# A nanobody against a bacterial DUF5615 domain-containing protein

The target was a bacterial DUF5615 domain-containing protein.

Target sequence: MRYYLDEDLSPLAAQTARAHGVDATCSHECGRNGASDDAQLAFAAAEGRVMVTRNARDYCRFTEEFQRLGLPHAGLLLVPPSLPNDAPWRIGLALVQYDRAHPQGMAPYMVDYLRPPTAEK

Starting nanobody, numbered sequentially along the chain: QVQLQESGGGLVQPGGSLTLSCAASGYTSGILIMGWFRQAPGKENEGVAAITIRYGSTTYADSVKGRFTISRDNAKDTVYLRMNSLKPEDTAIYYCASLTLDRSGLSATIYWGQGTQVTVSS

Here is the predicted structure of the unmutated complex.
């Protein structure tokens, strides 16, 4: 799968995931900071990327809207409080763990949570 | 800012085929996704098919999978809906839509065409 991290997540999370062979990028690296949540989701969907965010309320609402309208959506992956922003490499490792656990990818409009990584590095 | 013009609707017998076109003009460089919606008499608007502009990834309603194909000609800023094995329940007004970023890239808007009638009748 391919992933897109919103602006609230450090670019170091995306870099860590890429170092382990996972195609991940973020709002910071794509120059999309400041875009509204629906514009961020539209960009992720247009790029065939799973949207990765901490903002469950807004992105779940927009996921429902995209589904109602039949718009493309590659999946929504939520960062839980157990993966705080002060350890962004752990968020990247959690993403790697998720990617390896889902070789067939996410269903369209699927919503799921990252799990803390079991690997130390 | 984006204008969408549909064409290719008409009357066709069950089992027949029809291809719809939607030409985009105006601010086309911001278009991320184009698609087709339909509204049958007395029913709500239903998403039929959509395509992402950069990668060509497609999404279809379950009711049209295997019968309809969406495609895009980027040189013409045009999307097509090839409809095969048409059924009376496919009778509807078909609307083209685009999900388009504004010039700042900070928000997205759906633009709609005026619609084209497809009638499937024996």
């Amino acid at each position: 799968m391919r992933y897109y991290l919103d602006e609230d997540l450090s670019p170091l999370a995306a870099q860590t995931a890429r170092a382990h062979g996972v195609d991940a990028t973020c709002s910071h690296e794509c120059g999309r900071n400041g875009a509204s949540d629906d514009a961020q989701l539209a960009f992720a969907a247009a790029e065939g990327r799973v949207m990765v965010t901490r903002n469950a309320r807004d992105y779940c609402r927009f996921t429902e809207e995209f589904q109602r309208l039949g718009l493309p959506h590659a999946g929504l992956l939520l960062v839980p409080p157990s993966l705080p922003n002060d350890a962004p490499w752990r968020i990247g490792l959690a993403l790697v763990q998720y990617d390896r656990a889902h070789p067939q990818g996410m269903a369209p409009y699927m919503v799921d949570y990252l799990r803390p990584p079991t690997a130390e590095k | 800012q984006v204008q969408l013009q549909e064409s290719g609707g008409g009357l066709v017998q069950p089992g027949g085929s029809l291809t719809l076109s939607c030409a985009a003009s105006g601010y086309t460089s911001g278009i991320l996704i184009m698609g087709w919606f339909r509204q049958a008499p007395g029913k709500e608007n239903e998403g039929v098919a959509a395509i992402t502009i950069r990668y060509g990834s497609t999404t279809y309603a379950d009711s049209v999978k295997g019968r309809f194909t969406i495609s895009r000609d980027n040189a013409k800023d045009t999307v097509y809906l090839r409809m095969n094995s048409l059924k009376p329940e496919d009778t509807a007004i078909y609307y083209c839509a685009s999900l388009t970023l504004d010039r700042s890239g900070l928000s997205a808007t759906i633009y709609w065409g005026q619609g084209t009638q497809v009638t499937v009748s024996s």

All structures and outcomes here were predicted rather than measured, and real binding may differ.

## CDR2 beside the target's Glu47

The first round swapped the binder's Tyr55 to Asp, and predicted affinity was severely compromised relative to the parent, meaning the best design so far. Tyr55 had lain against the target's Glu47 and formed hydrogen bonds with it and with the target's Arg2. With aspartate, the nanobody could not be placed reliably. A carboxylate next to Glu47 would probably be repelled, and it would offer little nonpolar surface in place of the ring.

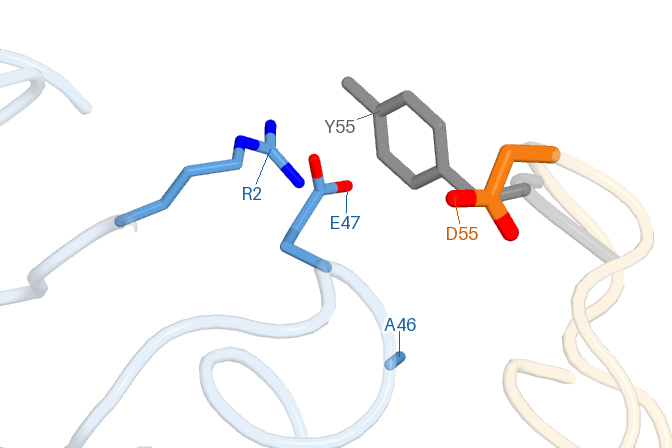
Binder Tyr55 to Asp, with the old side chain in gray, the new one in orange and the target's Arg2, Ala46 and Glu47 in blue. These views use one predicted model apiece and draw its polar contacts as dashes; some don't hold up in repeat predictions, and the text doesn't count them.

Swapping the binder's Tyr55 to Phe produced modelled binding equivalent to the parent's. The ring still rested on the target's Glu47, while the hydrogen bonds disappeared with the hydroxyl. Either they had contributed little, or a new hydrogen bond from the binder's Thr59 to the backbone of the target's Gly70 made up the difference. The parent kept its tyrosine.

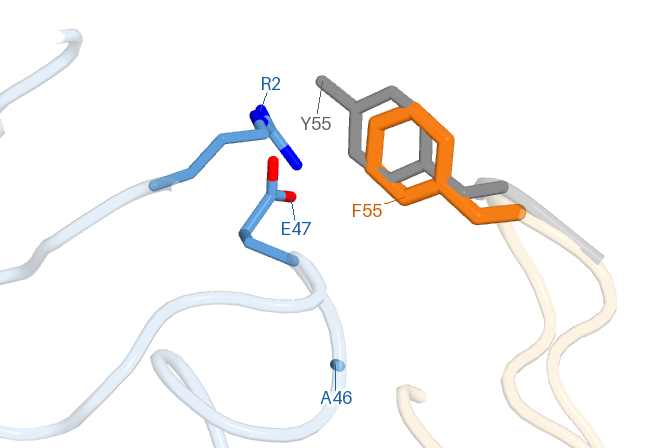
Binder Tyr55 to Phe, beside the target's Arg2, Ala46 and Glu47.

## CDR1 and CDR3 along the target's helix and adjoining loop

With the CDR1 swap Leu32 to Arg in place, computed binding was far weaker than the parent's. The leucine had covered Ala42 and Ala46 on a target helix, and the variant yielded no dependable arrangement of the complex. Alanine methyl groups cannot compensate a charge removed from water, so a long, charged side chain was presumably a poor match for this patch.

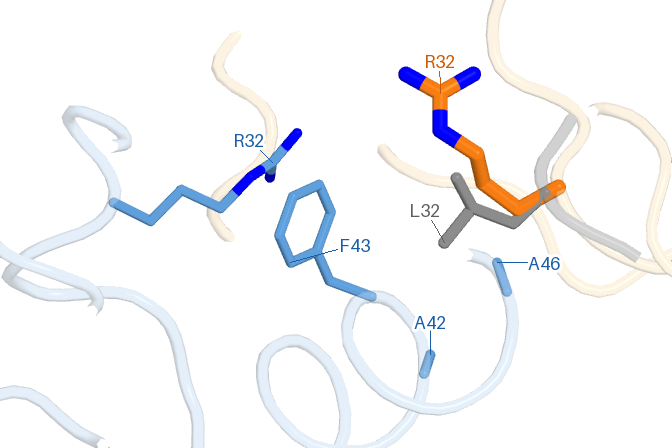
Binder Leu32 to Arg, with the target's own Arg32 and its Ala42, Phe43 and Ala46.

As a variant of the parent, Leu106 to Lys in CDR3 was predicted to bind equally well. Lysine preserved the packing on the target's Ala35 and the backbone-to-backbone hydrogen bond with Ser36, although it gave up contact with Gly34 and a further hydrogen bond to Ser36. This part of the binder seemed to rely more on its main chain than on its side chain. Leucine stayed.

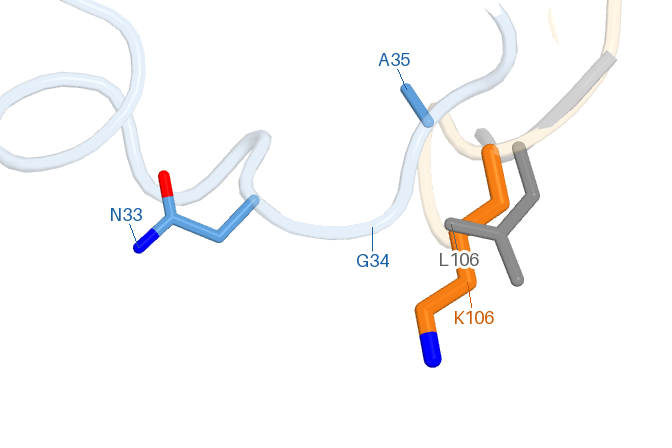
Binder Leu106 to Lys, next to the target's Asn33, Gly34 and Ala35.

For the binder's Gly105 to Leu, the model indicated impaired binding. Glycine and leucine alike only grazed the target's Arg32 and Ala35, so the contacts did not explain the loss. Glycine can adopt backbone angles that are costly for other residues, and CDR3 may have needed that freedom.

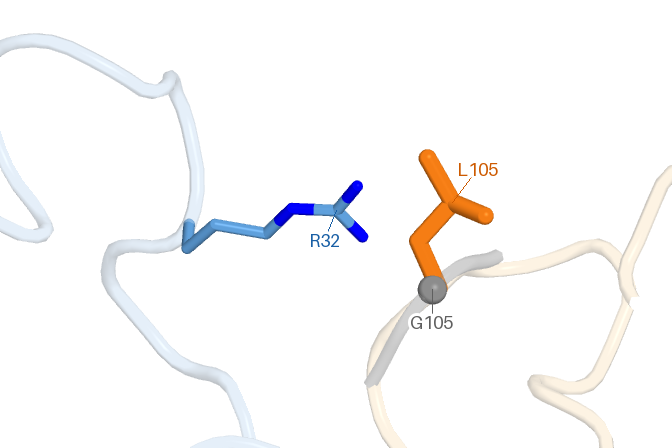
Binder Gly105 to Leu, shown with the target's Arg32.

## Around the target's Leu71 and Pro72

With Ala50 to Met in CDR2, the nanobody ranked above the parent as a predicted binder. Alanine had reached only the target's Pro72, whereas methionine lay against both Leu71 and Pro72. Its flexible, nonpolar chain probably filled space beside this hydrophobic stretch that a methyl group had left open. This design became the parent.

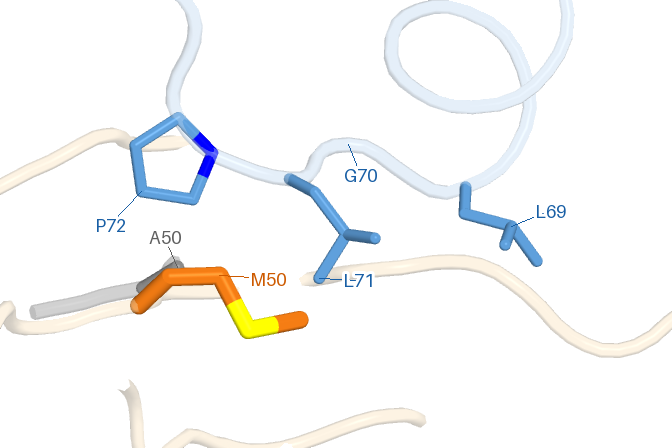
Binder Ala50 to Met, alongside the target's Leu69, Gly70, Leu71 and Pro72.

The next round changed the binder's Leu99 to Ile, and expected affinity fell. In the new parent, Leu99 bridged the target's Ala42 and Leu71, but isoleucine retained only Leu71. Since these side chains are isomers, shape was the likely cause: moving the branch toward the backbone appeared to cost the reach to the helix.

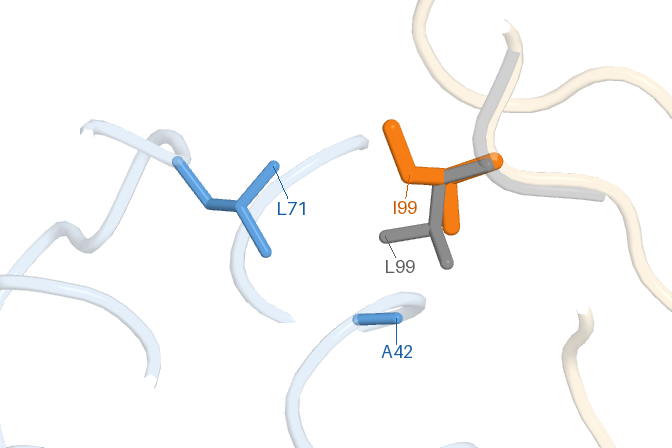
Binder Leu99 to Ile, with the target's Ala42 and Leu71.

## The two ends of the target's helix

Ser107 to Thr in the binder gave much the same computed binding as the parent. Both residues made only glancing contact with the target's Ser36 and Ala39. The added methyl group apparently found nothing to grip and nothing to obstruct, and the swap was not carried forward.

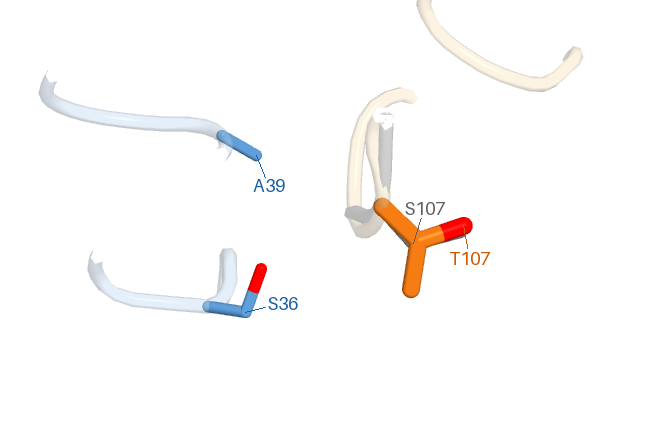
Binder Ser107 to Thr, near the target's Ser36 and Ala39.

Once the binder's Arg54 was swapped to Val, predicted binding was weaker than the parent's. Arginine had leaned on the target's Glu47 and formed a salt bridge with it, while valine merely brushed Ala46. The loss of reach and charge pairing plausibly outweighed a new contact between the binder's Tyr55 and the target's Gly48.

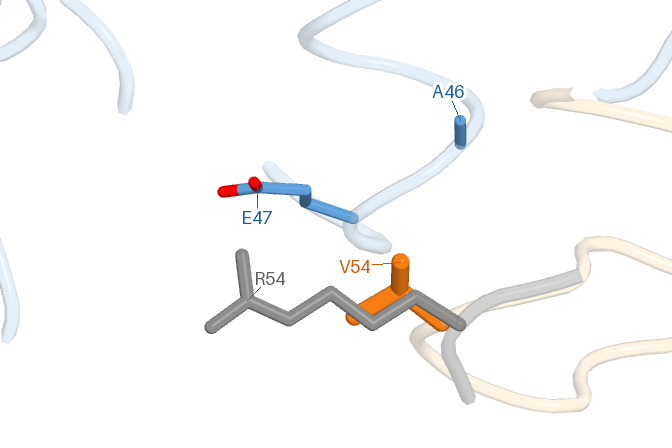
Binder Arg54 to Val, beside the target's Ala46 and Glu47.

The variant carrying Ala108 to Pro in CDR3 was modelled as a weaker binder than the parent. Proline kept alanine's packing on the target's Ala39 and added Asp38, so lost contact was not the explanation. Its ring restricts the backbone and removes an amide hydrogen, either of which might have unsettled the loop.

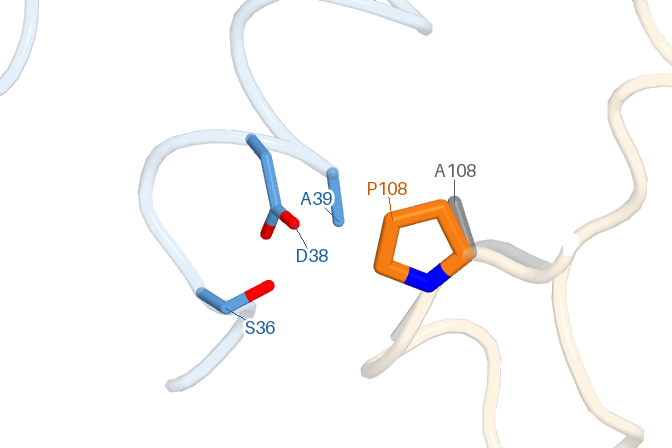
Binder Ala108 to Pro, with the target's Ser36, Asp38 and Ala39.

The prediction for the binder's Leu101 to Tyr was poorer binding. Leucine had rested on the target's Ala39. Tyrosine extended this packing to the target's Arg32 and Phe43 and formed hydrogen bonds with Arg32 and the Ala39 backbone, while the backbone of the binder's Gly105 also bonded to that arginine. These gains did not account for the result, although burying polar groups or accommodating a ring can cost more than new contacts repay. The parent still differed from the start only by Met50.

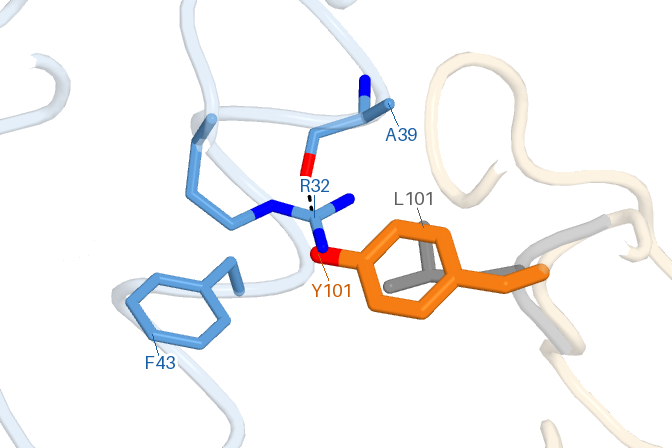
Binder Leu101 to Tyr, among the target's Arg32, Ala39 and Phe43.

## CDR2 over the target's Ala45 to Gly48

With Ser57 to Ile, the binder was expected to outrank the parent. Serine had made no persistent contact, whereas isoleucine lightly touched the target's Ala45, Ala46, Glu47 and Gly48. Such faint contacts offered only a partial explanation, but the larger nonpolar group may have helped cover the end of the helix. Ile57 joined Met50 in the parent.

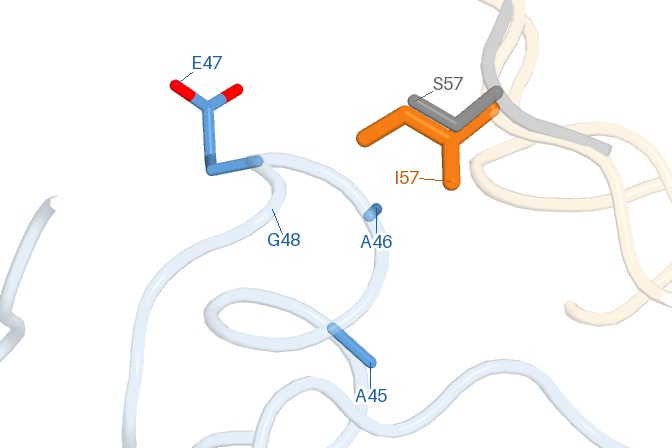
Binder Ser57 to Ile, by the target's Ala45, Ala46, Glu47 and Gly48.

Computed affinity for the binder's Tyr55 to Val was improved. In this parent, tyrosine lay on the target's Glu47 without its earlier hydrogen bonds, and valine maintained that packing. Elsewhere, the binder's Leu32 gained contact with the target's Phe43, and its Ile33 with the target's Ala46. The smaller residue may have let CDR1 settle against the helix, enough to offset the binder's Arg54 now lying near the like charge of the target's Arg2. Val55 was carried forward.

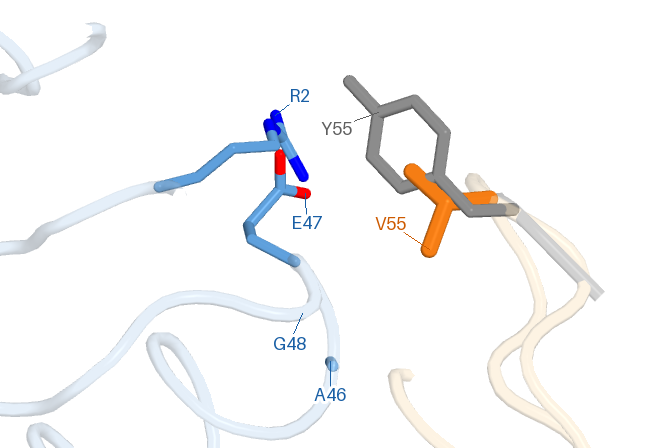
Binder Tyr55 to Val, with the target's Arg2, Ala46, Glu47 and Gly48.

Compared with this parent, Arg54 to Trp in the binder produced looser predicted binding. The swap removed the positive charge near the target's Arg2, but also the salt bridge and packing with Glu47. Tryptophan found no lasting partner, and the binder's Leu32 lost the target's Phe43. Both a small and a large neutral replacement had thus fared worse, suggesting that pairing with Glu47 was worth any repulsion from Arg2.

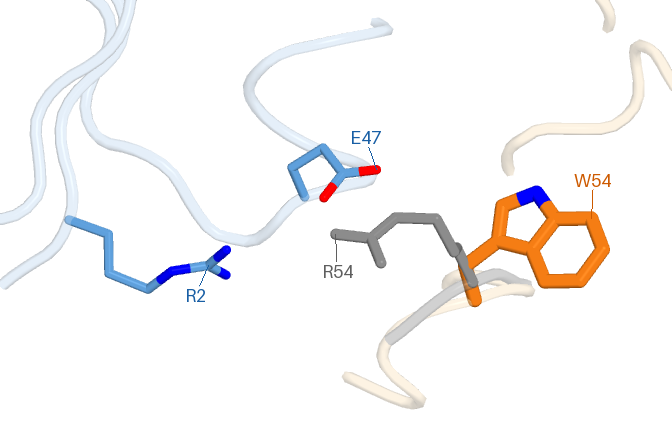
Binder Arg54 to Trp, shown with the target's Arg2 and Glu47.

## The CDR3 rim and the helix face under CDR1

With the binder's Ile110 changed to Leu, modelled binding was about the same as the parent's. Isoleucine had just skimmed the target's Leu69, and leucine held no consistent contact. The position seemed too peripheral for this change of shape to matter, and isoleucine remained.

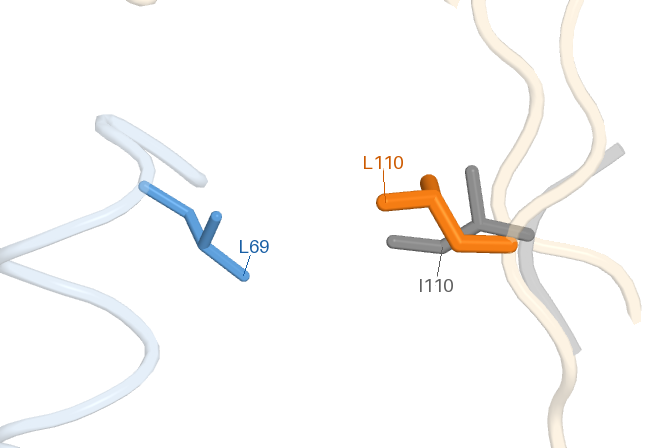
Binder Ile110 to Leu, with the target's Leu69.

As a variant of the parent, Leu32 to Phe in CDR1 was predicted to be a weaker binder. The ring retained leucine's contacts with the target's Ala42, Phe43 and Ala46 and also reached the target's Arg32, but the binder's Leu106 came away from the target's Gly34. Extra bulk may have disturbed the neighboring fit. Together with the earlier arginine swap, this suggested that size mattered here as well as nonpolar character.

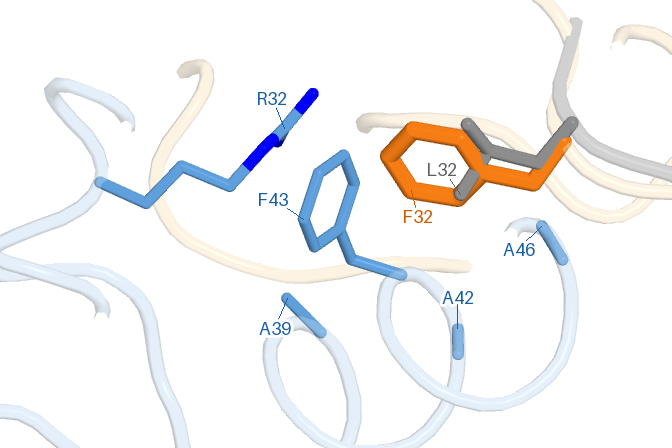
Binder Leu32 to Phe, against the target's Arg32, Ala39, Ala42, Phe43 and Ala46.

For the binder's Ser107 to Pro, the model returned impaired binding. The residue's light contacts shifted from the target's Ser36 and Ala39 to Ser36 and Asp38. Although the binder's Leu101 gained packing on Ala39, its Leu106 lost both the contact with the target's Gly34 and the main-chain hydrogen bond with the Ser36 backbone. Since threonine had been tolerated here, proline's constraint on the backbone was the probable cause.

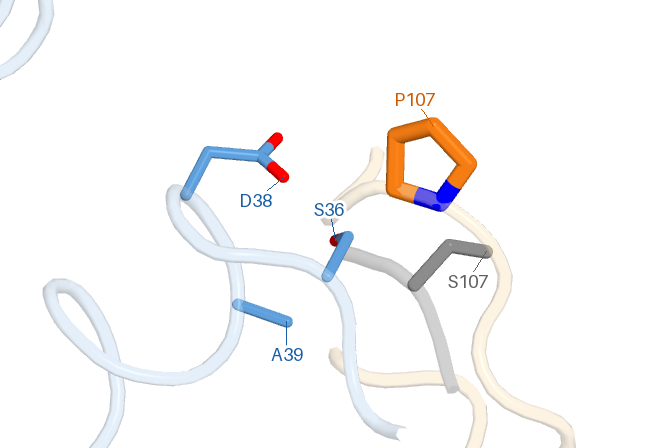
Binder Ser107 to Pro, near the target's Ser36, Asp38 and Ala39.

With Leu106 to Tyr, the binder was predicted to rank alongside the parent. Tyrosine reproduced the packing on the target's Gly34 and Ala35 and kept the backbone hydrogen bonds to Ser36. The binder's Leu32 and Arg54 lost their packing on the target's Phe43 and Glu47, respectively, at no evident net cost. As with lysine, a different side chain seemed acceptable while the backbone pairing held. The swap was not adopted.

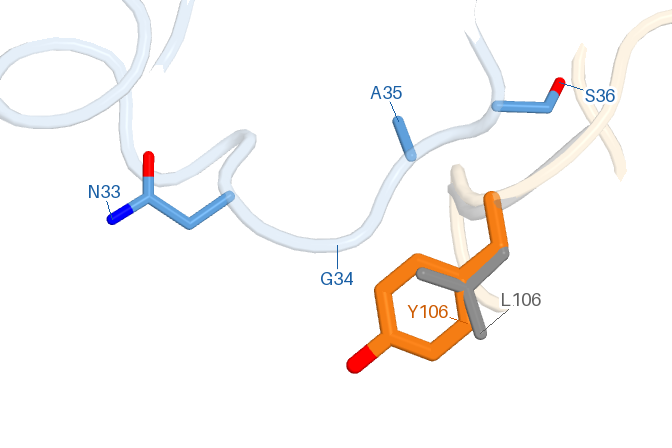
Binder Leu106 to Tyr, along the target's Asn33, Gly34, Ala35 and Ser36.

## The interface as a whole

The best design combined Ala50 to Met, Ser57 to Ile and Tyr55 to Val, all in CDR2. Its predicted binding ranked far above that of the starting nanobody, and its interface was modelled with confidence.

Final sequence: QVQLQESGGGLVQPGGSLTLSCAASGYTSGILIMGWFRQAPGKENEGVAMITIRVGITTYADSVKGRFTISRDNAKDTVYLRMNSLKPEDTAIYYCASLTLDRSGLSATIYWGQGTQVTVSS

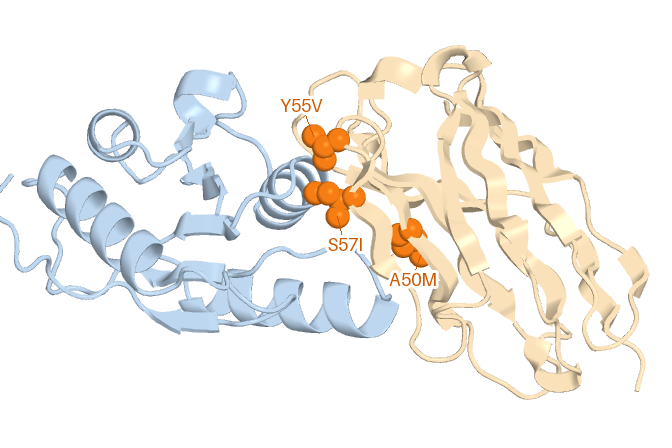
The whole final complex, with the target in pale blue, the binder in pale orange and the side chains that differ from the start as orange spheres.

The predictions favored nonpolar side chains of closely matched size over the target's alanine-rich helix and its patch of Leu69, Leu71 and Pro72. The binder's Leu32, Leu99 and Ala108 covered the helix, Phe37 and the long, flexible Met50 met the patch, and Ile33 and Thr52 spanned the two. Near the target's Glu47, the preferred binder had a positive arginine at 54, a compact, uncharged valine at 55 and a nonpolar isoleucine at 57. At the target's Ser36, backbone pairing with binder position 106 appeared to matter more than whether that residue was leucine, lysine or tyrosine.

In the binder, the predictions disfavored an acid at 55, charge or extra bulk at 32, loss of the salt bridge at 54, isoleucine at 99 and tyrosine at 101. They also argued against restricting CDR3, whether by replacing Gly105 with leucine or by putting proline at 107 or 108. Several swaps added contacts yet lowered predicted binding, so a larger footprint on this target was not in itself a sign of a better design.